The starting design was a nanobody of 118 residues, set against a helix-turn-helix protein from Bacillaceae, or possibly one domain of it. All structures and outcomes described here were computed, and none was measured at the bench.

Target: MKDVNVILINLDFLKAYLKDKDISQSQFADKVGVTQTTVNRIMNGKRNPGGKFIAGVLRSFNDLSFDEVFYYDKALSTE

Starting nanobody: QVQLVESGGGLVQAGGSLRLSCAASGSSVGDLSYGWYRQAPGKQRDFLAVITRGDRTIYADSVKGRFTISRDNAKNTAYLQMNSLKVEDTAVYYCAASRAWGSPFRYWGQGTQVTVSS

Co-folded model of the target and the binder:
């Protein structure tokens, strides 16, 4: 199998951040500019974050940095 | 290439306090992010707190206001100050750490037991 680099989410961090700010998944989706379904799938590990999601998070939550919310990791090329 | 060793666990009465330490050693251990987790018997491992490389702290609701995460980068050590302990806080406590370029919590300690008695 070939390793490929993907961008993943620090889910424990993001979930705790949203709860700390009292932000629902629906509100989060609106702020980021994606659908609630997309947020739900990402938060449940069913979909990797795309460029729109990443840019939306960093633009809408300018107190967050990439390193806090996201990380690079290796993934199997079967995606 | 990073080893984490927890210490400071033990037996404490409800309402009491403990301070856990997590010493990081190995190669390239500067400026890690640290997290604390716990696992009670038969339960899933629960997130408690994180301190990012930029010193942002985030807490789970169950411990907010009672627990404080901090770190000393000169000693490559993270801490968890636990106050107002409850019987429900009884668990094995784990330290975790990550670099910016890897899984968010790639390195894990072996855990330290905290037992809170009534």
């Amino acid at each position: 199998m070939k390793d490929v680099n993907v961008i993943l989410i620090n889910l424990d961090f993001l979930k705790a951040y949203l709860k700390d700010k009292d932000i629902s998944q629906s509100q989060f989706a609106d702020k980021v500019g994606v659908t609630q379904t997309t947020v739900n799938r990402i938060m449940n590990g069913k979909r990797n974050p795309g460029g729109k999601f990443i840019a939306g998070v960093l633009r809408s939550f300018n107190d967050l940095s990439f390193d806090e919310v996201f990380y690079y990791d290796k993934a199997l090329s079967t995606e | 290439q990073v080893q984490l060793v927890e210490s400071g666990g033990g037996l404490v009465q409800a309402g009491g306090s403990l301070r856990l330490s997590c010493a990081a050693s190995g190669s390239s251990v500067g400026d890690l992010s640290y997290g604390w987790y716990r696992q009670a018997p038969g339960k899933q491992r629960d997130f408690l707190a994180v301190i990012t490389r930029g010193d942002r702290t985030i807490y789970a609701d169950s411990v907010k206001g009672r627990f404080t995460i901090s770190r000393d980068n000169a000693k490559n050590t993270a801490y968890l100050q636990m106050n107002s302990l409850k019987v429900e806080d009884t668990a094995v406590y784990y330290c975790a750490a990550s670099r910016a370029w890897g899984s968010p919590f790639r390195y894990w300690g072996q855990g330290t037991q905290v037992t809170v008695s009534s």

Numbering runs sequentially along each chain, not by an antibody scheme. The nanobody's CDR2 loop lay against the target's helical residues Phe13, Ala16, Tyr17, Asp67 and Glu68, while CDR3 met Asn10 and the strand residues Tyr71 and Tyr72. In the framework, Tyr37 and Phe47 contacted the target's Asp12, and Asp61 and Lys64 formed salt bridges with its Lys19 and Asp20, respectively. Every swap was made in the nanobody, and each mutant was compared with the template, the best design up to that point.

## Mutant 1: positions 52 and 59

Asparagine was put in place of Thr52, which lay against the target's Phe13 and hydrogen-bonded to Glu68, and tryptophan in place of Tyr59, which grazed Ala16. Predicted binding was reduced. The mutant could not be placed reliably, so neither swap could be singled out.

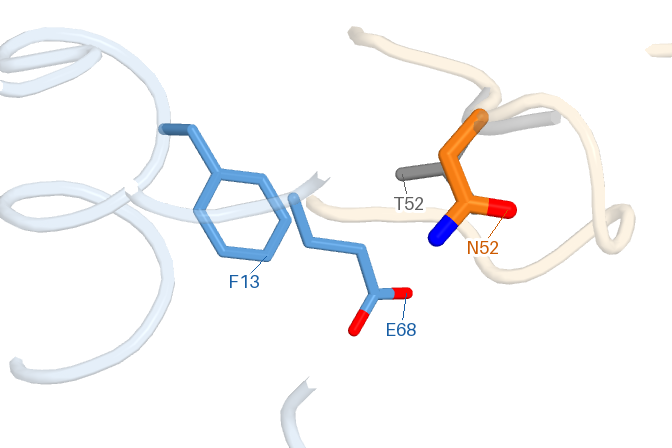
Asparagine in place of Thr52, overlaid on the template's pose near target Phe13 and Glu68, with the old side chain gray, the new one orange and target residues blue. Only one of the repeated predictions is pictured each time, with dashes for its possible hydrogen bonds; a bond that most other predictions lack is treated as absent in the text.

## Mutant 2: positions 50, 53, 103 and 104

Alanine replaced Val50, lysine Arg53, isoleucine Ser103 and serine Pro104. The valine had brushed the target's Phe13, the arginine had paired with Asp67, and both CDR3 residues had rested on Tyr71. Predicted affinity was lower, and no dependable binding geometry emerged to explain it.

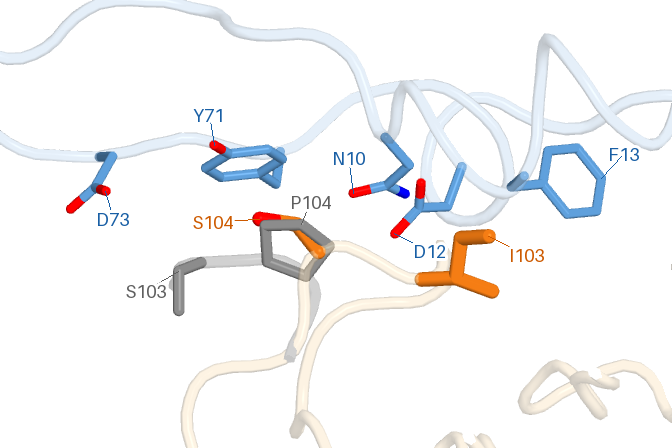
Isoleucine at 103 and serine at 104, overlaid on the template's pose near target Asn10 and Tyr71.

## Mutant 3: positions 56, 59, 101 and 103

Lysine stood in place of Arg56, which lay on the target's Phe13 and formed salt bridges with Asp63 and Glu68. Methionine replaced Tyr59, asparagine Trp101 and tyrosine Ser103, residues that had met the target's Ala16, Tyr72 and Tyr71, respectively. Predicted affinity decreased, and the pose was uncertain. Lysine keeps arginine's charge but lacks its flat, hydrogen-bonding guanidinium group, one possible cause among several.

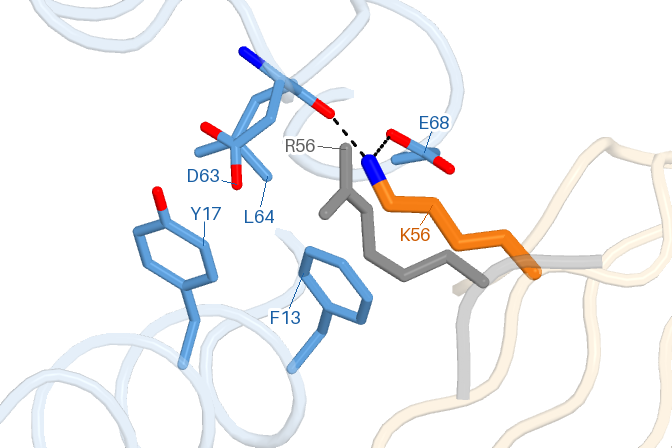
Lysine in place of Arg56, with target Phe13, Asp63 and Glu68.

## Mutant 4: positions 54, 58, 101 and 104

Arginine took the place of Gly54, which had no lasting contact, and leucine that of Ile58, which sat on the target's Phe13, Ala16 and Tyr17. Tyrosines replaced Trp101, which leaned on the target's Tyr72, and Pro104, which met Asn10 and Tyr71. Predicted binding was greatly improved, and this mutant became the template.

Leu58 kept the old contacts and also reached the target's Asp20. Tyr104 added a hydrogen bond to Asn10, Tyr101 stayed on Tyr72, and Arg54 skimmed Asp63, Ser65 and Glu68. Fuller packing and added positive charge beside an acidic patch may both have helped, though the credit could not be divided.

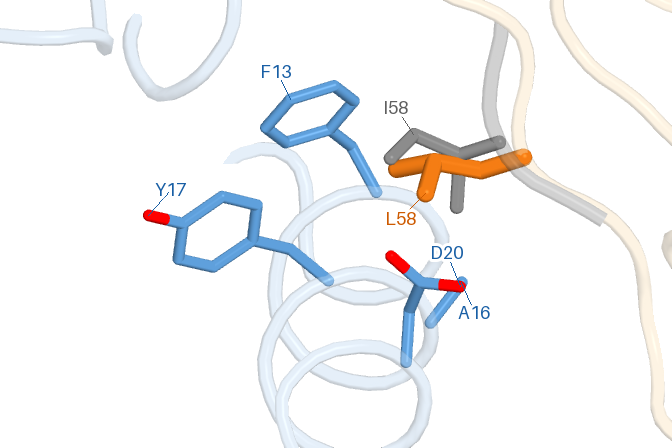
Leucine in place of Ile58, with target Phe13, Ala16, Tyr17 and Asp20.

## Mutant 5: positions 102 and 105

Tyrosine went in place of Gly102, by then only lightly touching the target's Tyr71 and Tyr72, and tryptophan in place of Phe105, which had no steady partner. Predicted affinity increased, and both swaps were carried forward.

Tyr102 settled against the target's Tyr72, and Trp105 grazed Asp12. The neighboring Tyr101 gained packing on the target's Phe66 and Asp67 and a main-chain hydrogen bond with Tyr72, suggesting that the loop as a whole sat better along the strand.

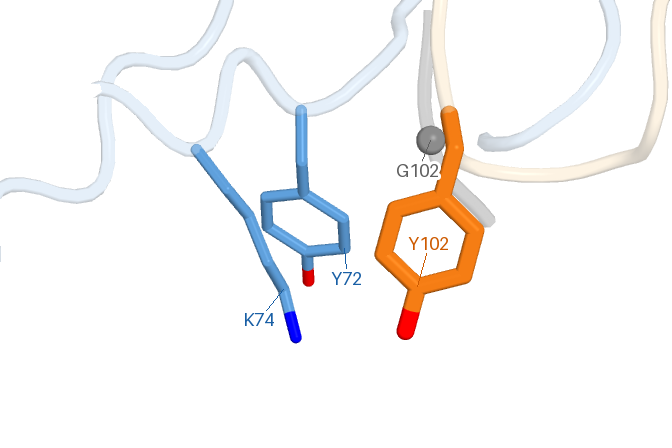
Tyrosine in place of Gly102, with target Tyr72 and Lys74.

## Mutant 6: positions 50, 54, 100 and 101

Tryptophan replaced Val50 and lysine Arg54, both at the fringe of the interface. Lysine also replaced Ala100, which rested on the target's Asp67, and histidine replaced Tyr101, which spanned Phe66, Asp67 and Tyr72. Predicted affinity fell sharply, and the complex had no trustworthy pose. Crowding by the larger side chains at 50 and 100 was conceivable but unproven.

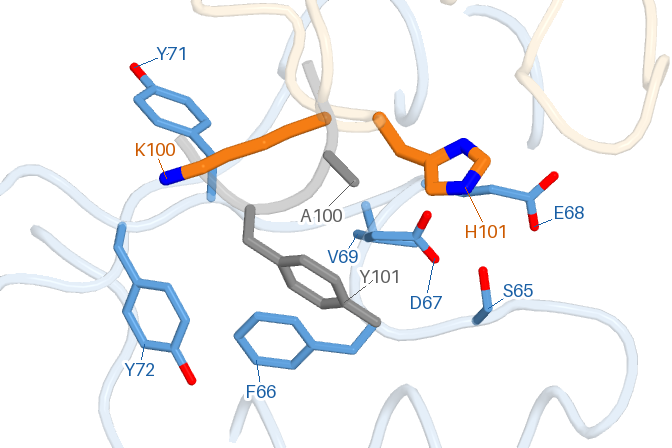
Histidine at 101 and lysine at 100, overlaid on the template's pose near target Phe66, Asp67 and Tyr72.

## Mutant 7: positions 52, 53, 101 and 104

Isoleucine was put in place of Thr52, tyrosine in place of Arg53, threonine in place of Tyr101 and phenylalanine in place of Tyr104. The old side chains had supplied, in order, a hydrogen bond to the target's Glu68, a salt bridge to Asp67, packing on Tyr72 and a hydrogen bond to Asn10. Predicted binding was much reduced. No reliable pose was found, but removing several polar anchors together was a plausible cause.

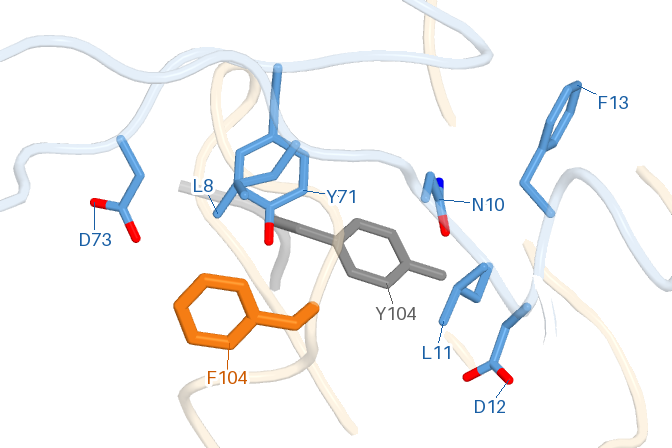
Phenylalanine in place of Tyr104, with target Asn10 and Tyr71.

## Mutant 8: positions 34, 101, 103 and 104

Tryptophan replaced Tyr34, which made no regular contact. Serine replaced Tyr101 and arginine Ser103, both bonded through the main chain to the target's Tyr72, and proline returned in place of Tyr104, the partner of Asn10 and Tyr71. The mutant had lower predicted affinity.

Arg103 formed a salt bridge with the target's Asp73, and Trp34 stayed clear. However, Ser101 no longer reached Phe66 or Asp67, Pro104 lacked the hydrogen bond to Asn10, and Tyr102 slipped off Tyr72. These losses probably outweighed the new charge pair.

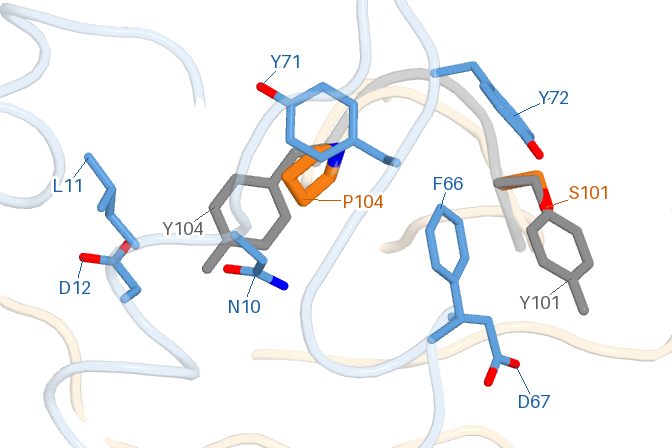
Serine at 101 and proline at 104, with target Asn10, Phe66, Asp67, Tyr71 and Tyr72.

## Mutant 9: positions 56 and 102

Valine stood in place of Arg56, which bridged the target's Asp63 and Glu68, and aspartate in place of Tyr102, which lay on Tyr72. Predicted affinity decreased steeply. The pose was too uncertain to read, though losing a positive charge and adding a negative one probably suited this acidic surface poorly.

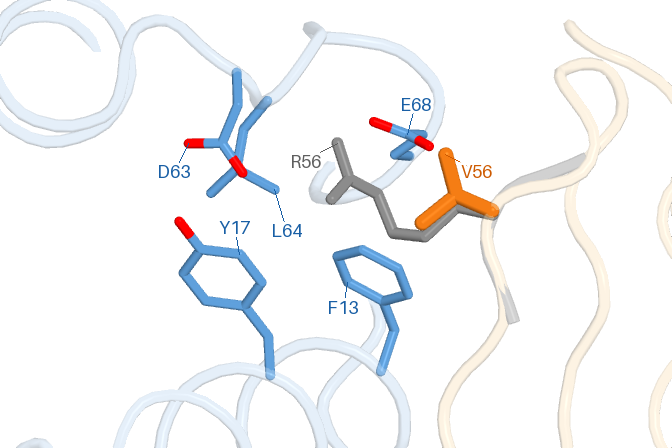
Valine in place of Arg56, overlaid on the template's pose near target Phe13, Asp63 and Glu68.

## Mutant 10: positions 56 and 101

Asparagine replaced Arg56, the partner of the target's Phe13, Asp63 and Glu68, and phenylalanine replaced Tyr101, which covered Phe66, Asp67 and Tyr72. Predicted affinity was far lower.

Phe101 preserved the tyrosine's contacts, and the nanobody's Tyr107 gained a hydrogen bond to the target's Glu79. Asn56, short and neutral, held only a hydrogen bond to Glu68, making the lost salt bridges and packing the likelier cause.

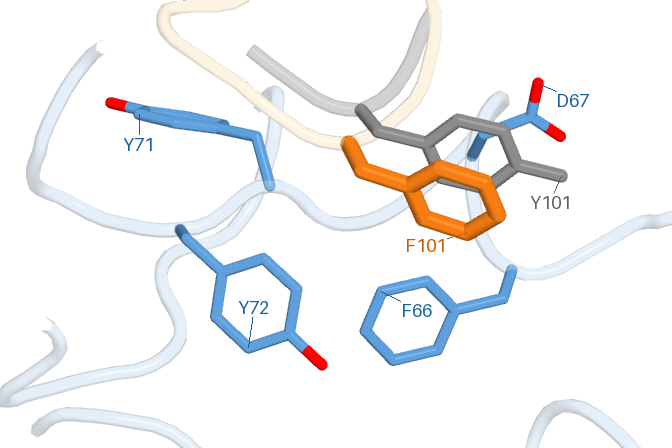
Phenylalanine in place of Tyr101, with target Phe66, Asp67 and Tyr72.

## Mutant 11: positions 59 and 101

Lysine went in place of Tyr59, which grazed the target's Ala16, and arginine in place of Tyr101, which lay across Phe66, Asp67 and Tyr72. The pair reduced predicted binding.

Lys59 remained marginal, while Arg101 only brushed the target's Asp67 and Tyr72 and lost the main-chain bond. Despite the nearby acid, this site appeared to prefer a ring to a flexible cation.

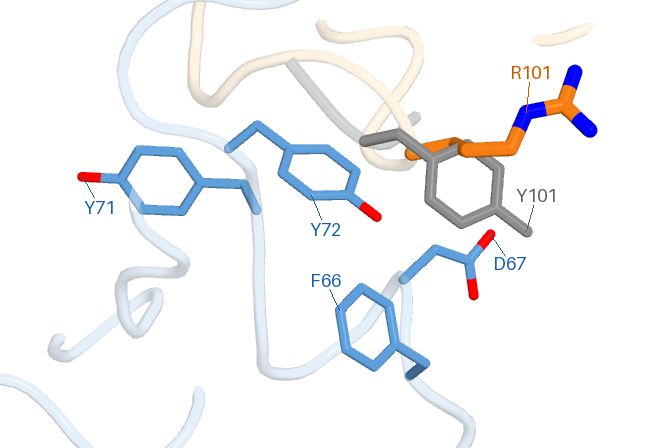
Arginine in place of Tyr101, with target Phe66, Asp67 and Tyr72.

## Mutant 12: positions 54, 58, 102 and 105

Glycine replaced Arg54 and asparagine Trp105, both in light contact only. Proline replaced Leu58, which covered the target's helix from Phe13 to Asp20, and arginine replaced Tyr102, which leaned on Tyr72. Predicted binding was strongly reduced, with no well-defined pose. Proline has less reach than leucine and constrains the backbone, but its share of the loss was unknown.

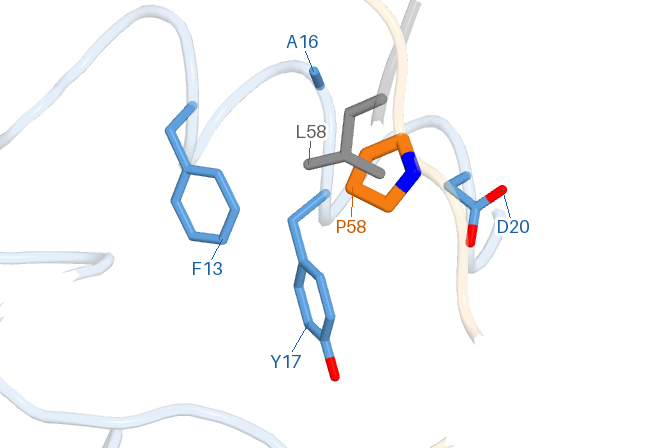
Proline in place of Leu58, with target Phe13, Ala16, Tyr17 and Asp20.

## Mutant 13: positions 56 and 103

Threonine took the place of Arg56, which paired with the target's Asp63 and Glu68, and arginine that of Ser103, whose main chain bonded to Tyr72. A large decrease in predicted affinity followed.

Arg103 kept that bond and lay against the target's Tyr71. Thr56 still touched Phe13 and hydrogen-bonded to Glu68, but both salt bridges were gone, again suggesting that a neutral polar group was not enough here.

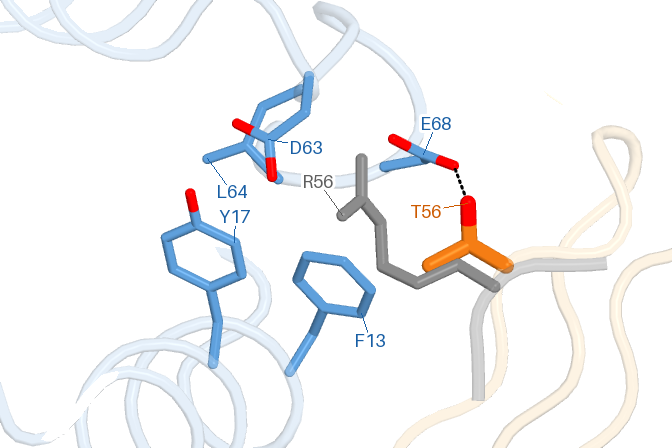
Threonine in place of Arg56, with target Phe13, Asp63 and Glu68.

## Mutant 14: positions 100 and 103

Glycine was put in place of Ala100, which rested on the target's Asp67, and arginine in place of Ser103, the main-chain partner of Tyr72. Predicted affinity was higher, and the mutant became the template.

Arg103 retained the main-chain bond and added a salt bridge to the target's Asp73. Gly100 drew back from Asp67, while Tyr104 gained packing on Glu68 and a hydrogen bond to its backbone. Glycine may have let the loop resettle. Arg103 had also appeared in mutants 8 and 13, so any benefit from it apparently could not offset losses elsewhere.

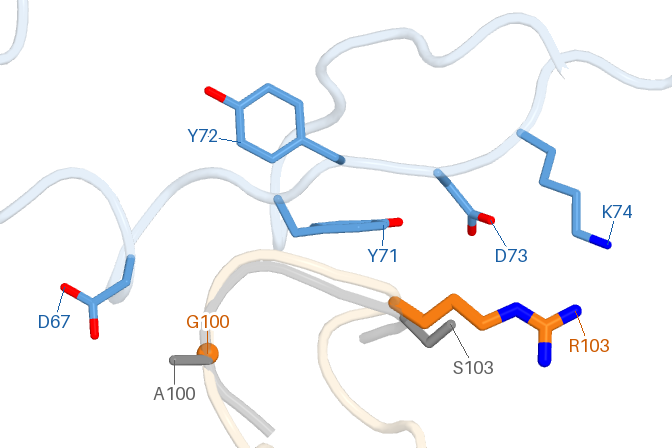
Arginine at 103 and glycine at 100, with target Asp67, Tyr72 and Asp73.

## Mutant 15: positions 54 and 104

Lysine replaced Arg54, now resting on the target's Glu68, and tryptophan replaced Tyr104, which met Asn10, Glu68 and Tyr71. Predicted binding was reduced.

Trp104 hydrogen-bonded to the target's Asn10 and stayed on Tyr71 but lost Glu68, which Lys54 only skimmed. A looser hold on that glutamate from both loops was the likely cost.

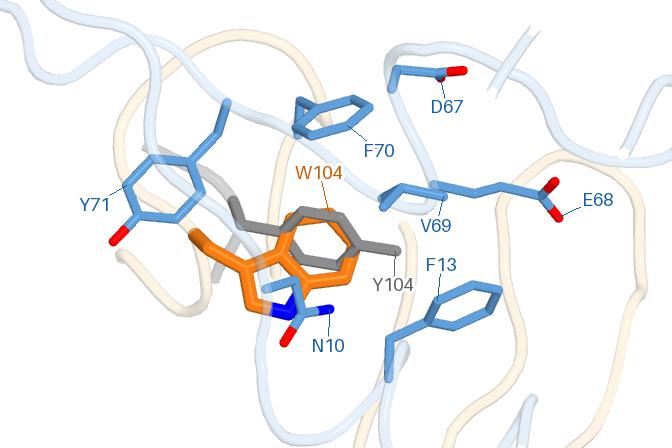
Tryptophan in place of Tyr104, with target Asn10, Glu68 and Tyr71.

## Mutant 16: positions 56, 101, 102 and 104

Tyrosine stood in place of Arg56, the link to the target's Asp63 and Glu68. Glycine replaced Tyr101 and leucine Tyr102, both of which lay on Tyr72, and asparagine replaced Tyr104, which met Asn10, Glu68 and Tyr71. Predicted affinity dropped markedly.

Tyr56 lay against the target's Phe13 and Tyr17 without salt bridges, although Arg54 stepped in to bond with Asp63 and Glu68. Gly101 kept only its main-chain bond, Leu102 made glancing contacts, and Asn104 lost Glu68. The partial repair in CDR2 presumably could not cover so much lost packing.

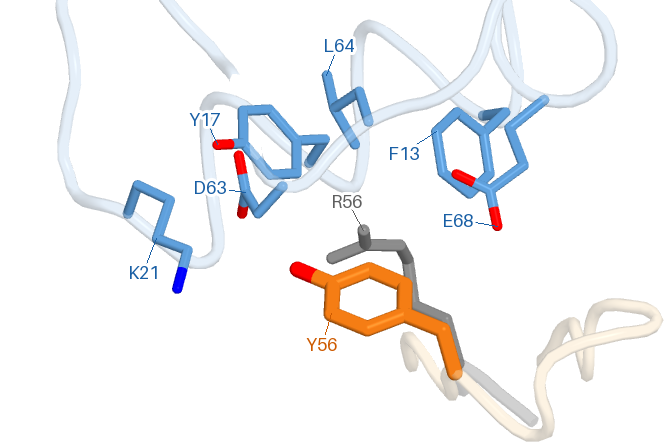
Tyrosine in place of Arg56, with target Phe13, Tyr17, Asp63 and Glu68.

## Mutant 17: positions 100 and 101

Alanine returned in place of Gly100, which grazed the target's Asp67, and phenylalanine went in place of Tyr101, which lay on Tyr72 and bonded to its main chain. Predicted affinity decreased.

Phe101 kept those contacts and added the target's Phe66 and Asp67, and Ala100 remained marginal. Yet Tyr102 left Tyr72 and Tyr104 left Glu68. Since the latter contact had arrived together with Gly100, the glycine may have supported the loop's fit.

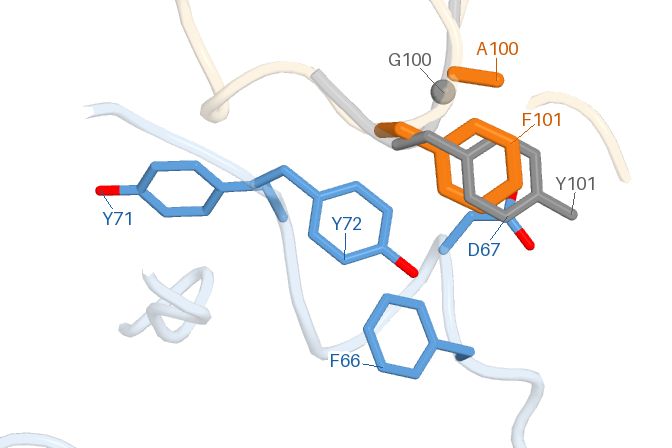
Phenylalanine at 101 and alanine at 100, with target Phe66, Asp67 and Tyr72.

## Mutant 18: positions 101 to 104

Histidine replaced Tyr101, leucine Tyr102, lysine Arg103 and phenylalanine Tyr104. Together the old residues had held the target's Tyr71, Tyr72 and Asp73, along with Asn10 and Glu68. Though the swaps were fairly conservative, predicted affinity was much lower. Without a credible pose, the loss could not be assigned to any one of them.

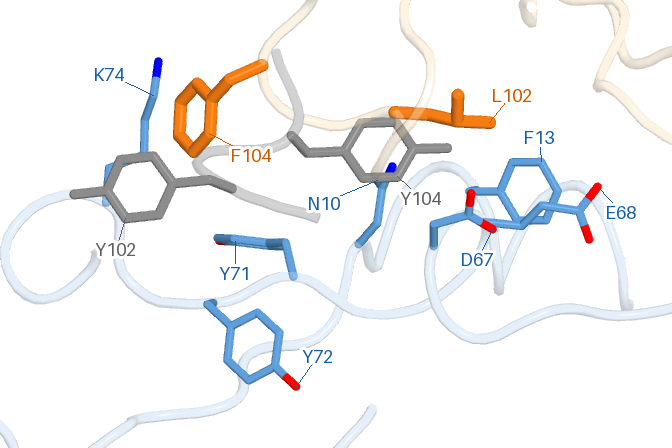
Phenylalanine at 104 and leucine at 102, with target Asn10, Glu68, Tyr71 and Tyr72.

## What the predictions favored

The best design was mutant 14, which had a confidently modelled interface and far higher predicted affinity than the start. It carried the swaps to Arg54, Leu58, Gly100, Tyr101, Tyr102, Arg103, Tyr104 and Trp105.

Final nanobody: QVQLVESGGGLVQAGGSLRLSCAASGSSVGDLSYGWYRQAPGKQRDFLAVITRRDRTLYADSVKGRFTISRDNAKNTAYLQMNSLKVEDTAVYYCAASRGYYRYWRYWGQGTQVTVSS

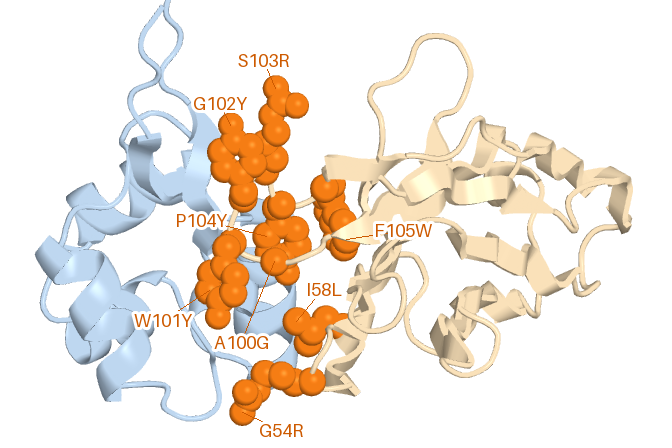
The whole final complex, with the target pale blue, the nanobody pale orange and the side chains that differ from the start as orange spheres.

In CDR2, the predictions favored positive charge facing the target's acids: Arg56 toward Asp63 and Glu68, Arg53 toward Asp67, and Arg54 beside Glu68. Thr52 supplied a hydrogen bond to Glu68, and Leu58 a hydrophobic cover for Phe13, Ala16 and Tyr17. The framework's Tyr37 and Phe47 held the target's Asp12, and Asp61 its Lys19.

In CDR3, they favored glycine at 100, tyrosines at 101 and 102 against the target's Tyr72, and main-chain hydrogen bonds to that strand. Arginine at 103 reached the target's Asp73, and tyrosine at 104 joined Asn10, Glu68 and Tyr71.

These preferences were inferred from swaps made in groups. The clearest things to avoid were replacing Arg56, putting proline at 58, and trading away the CDR3 tyrosines, even for similar rings, since every mutant that did so had lower predicted affinity.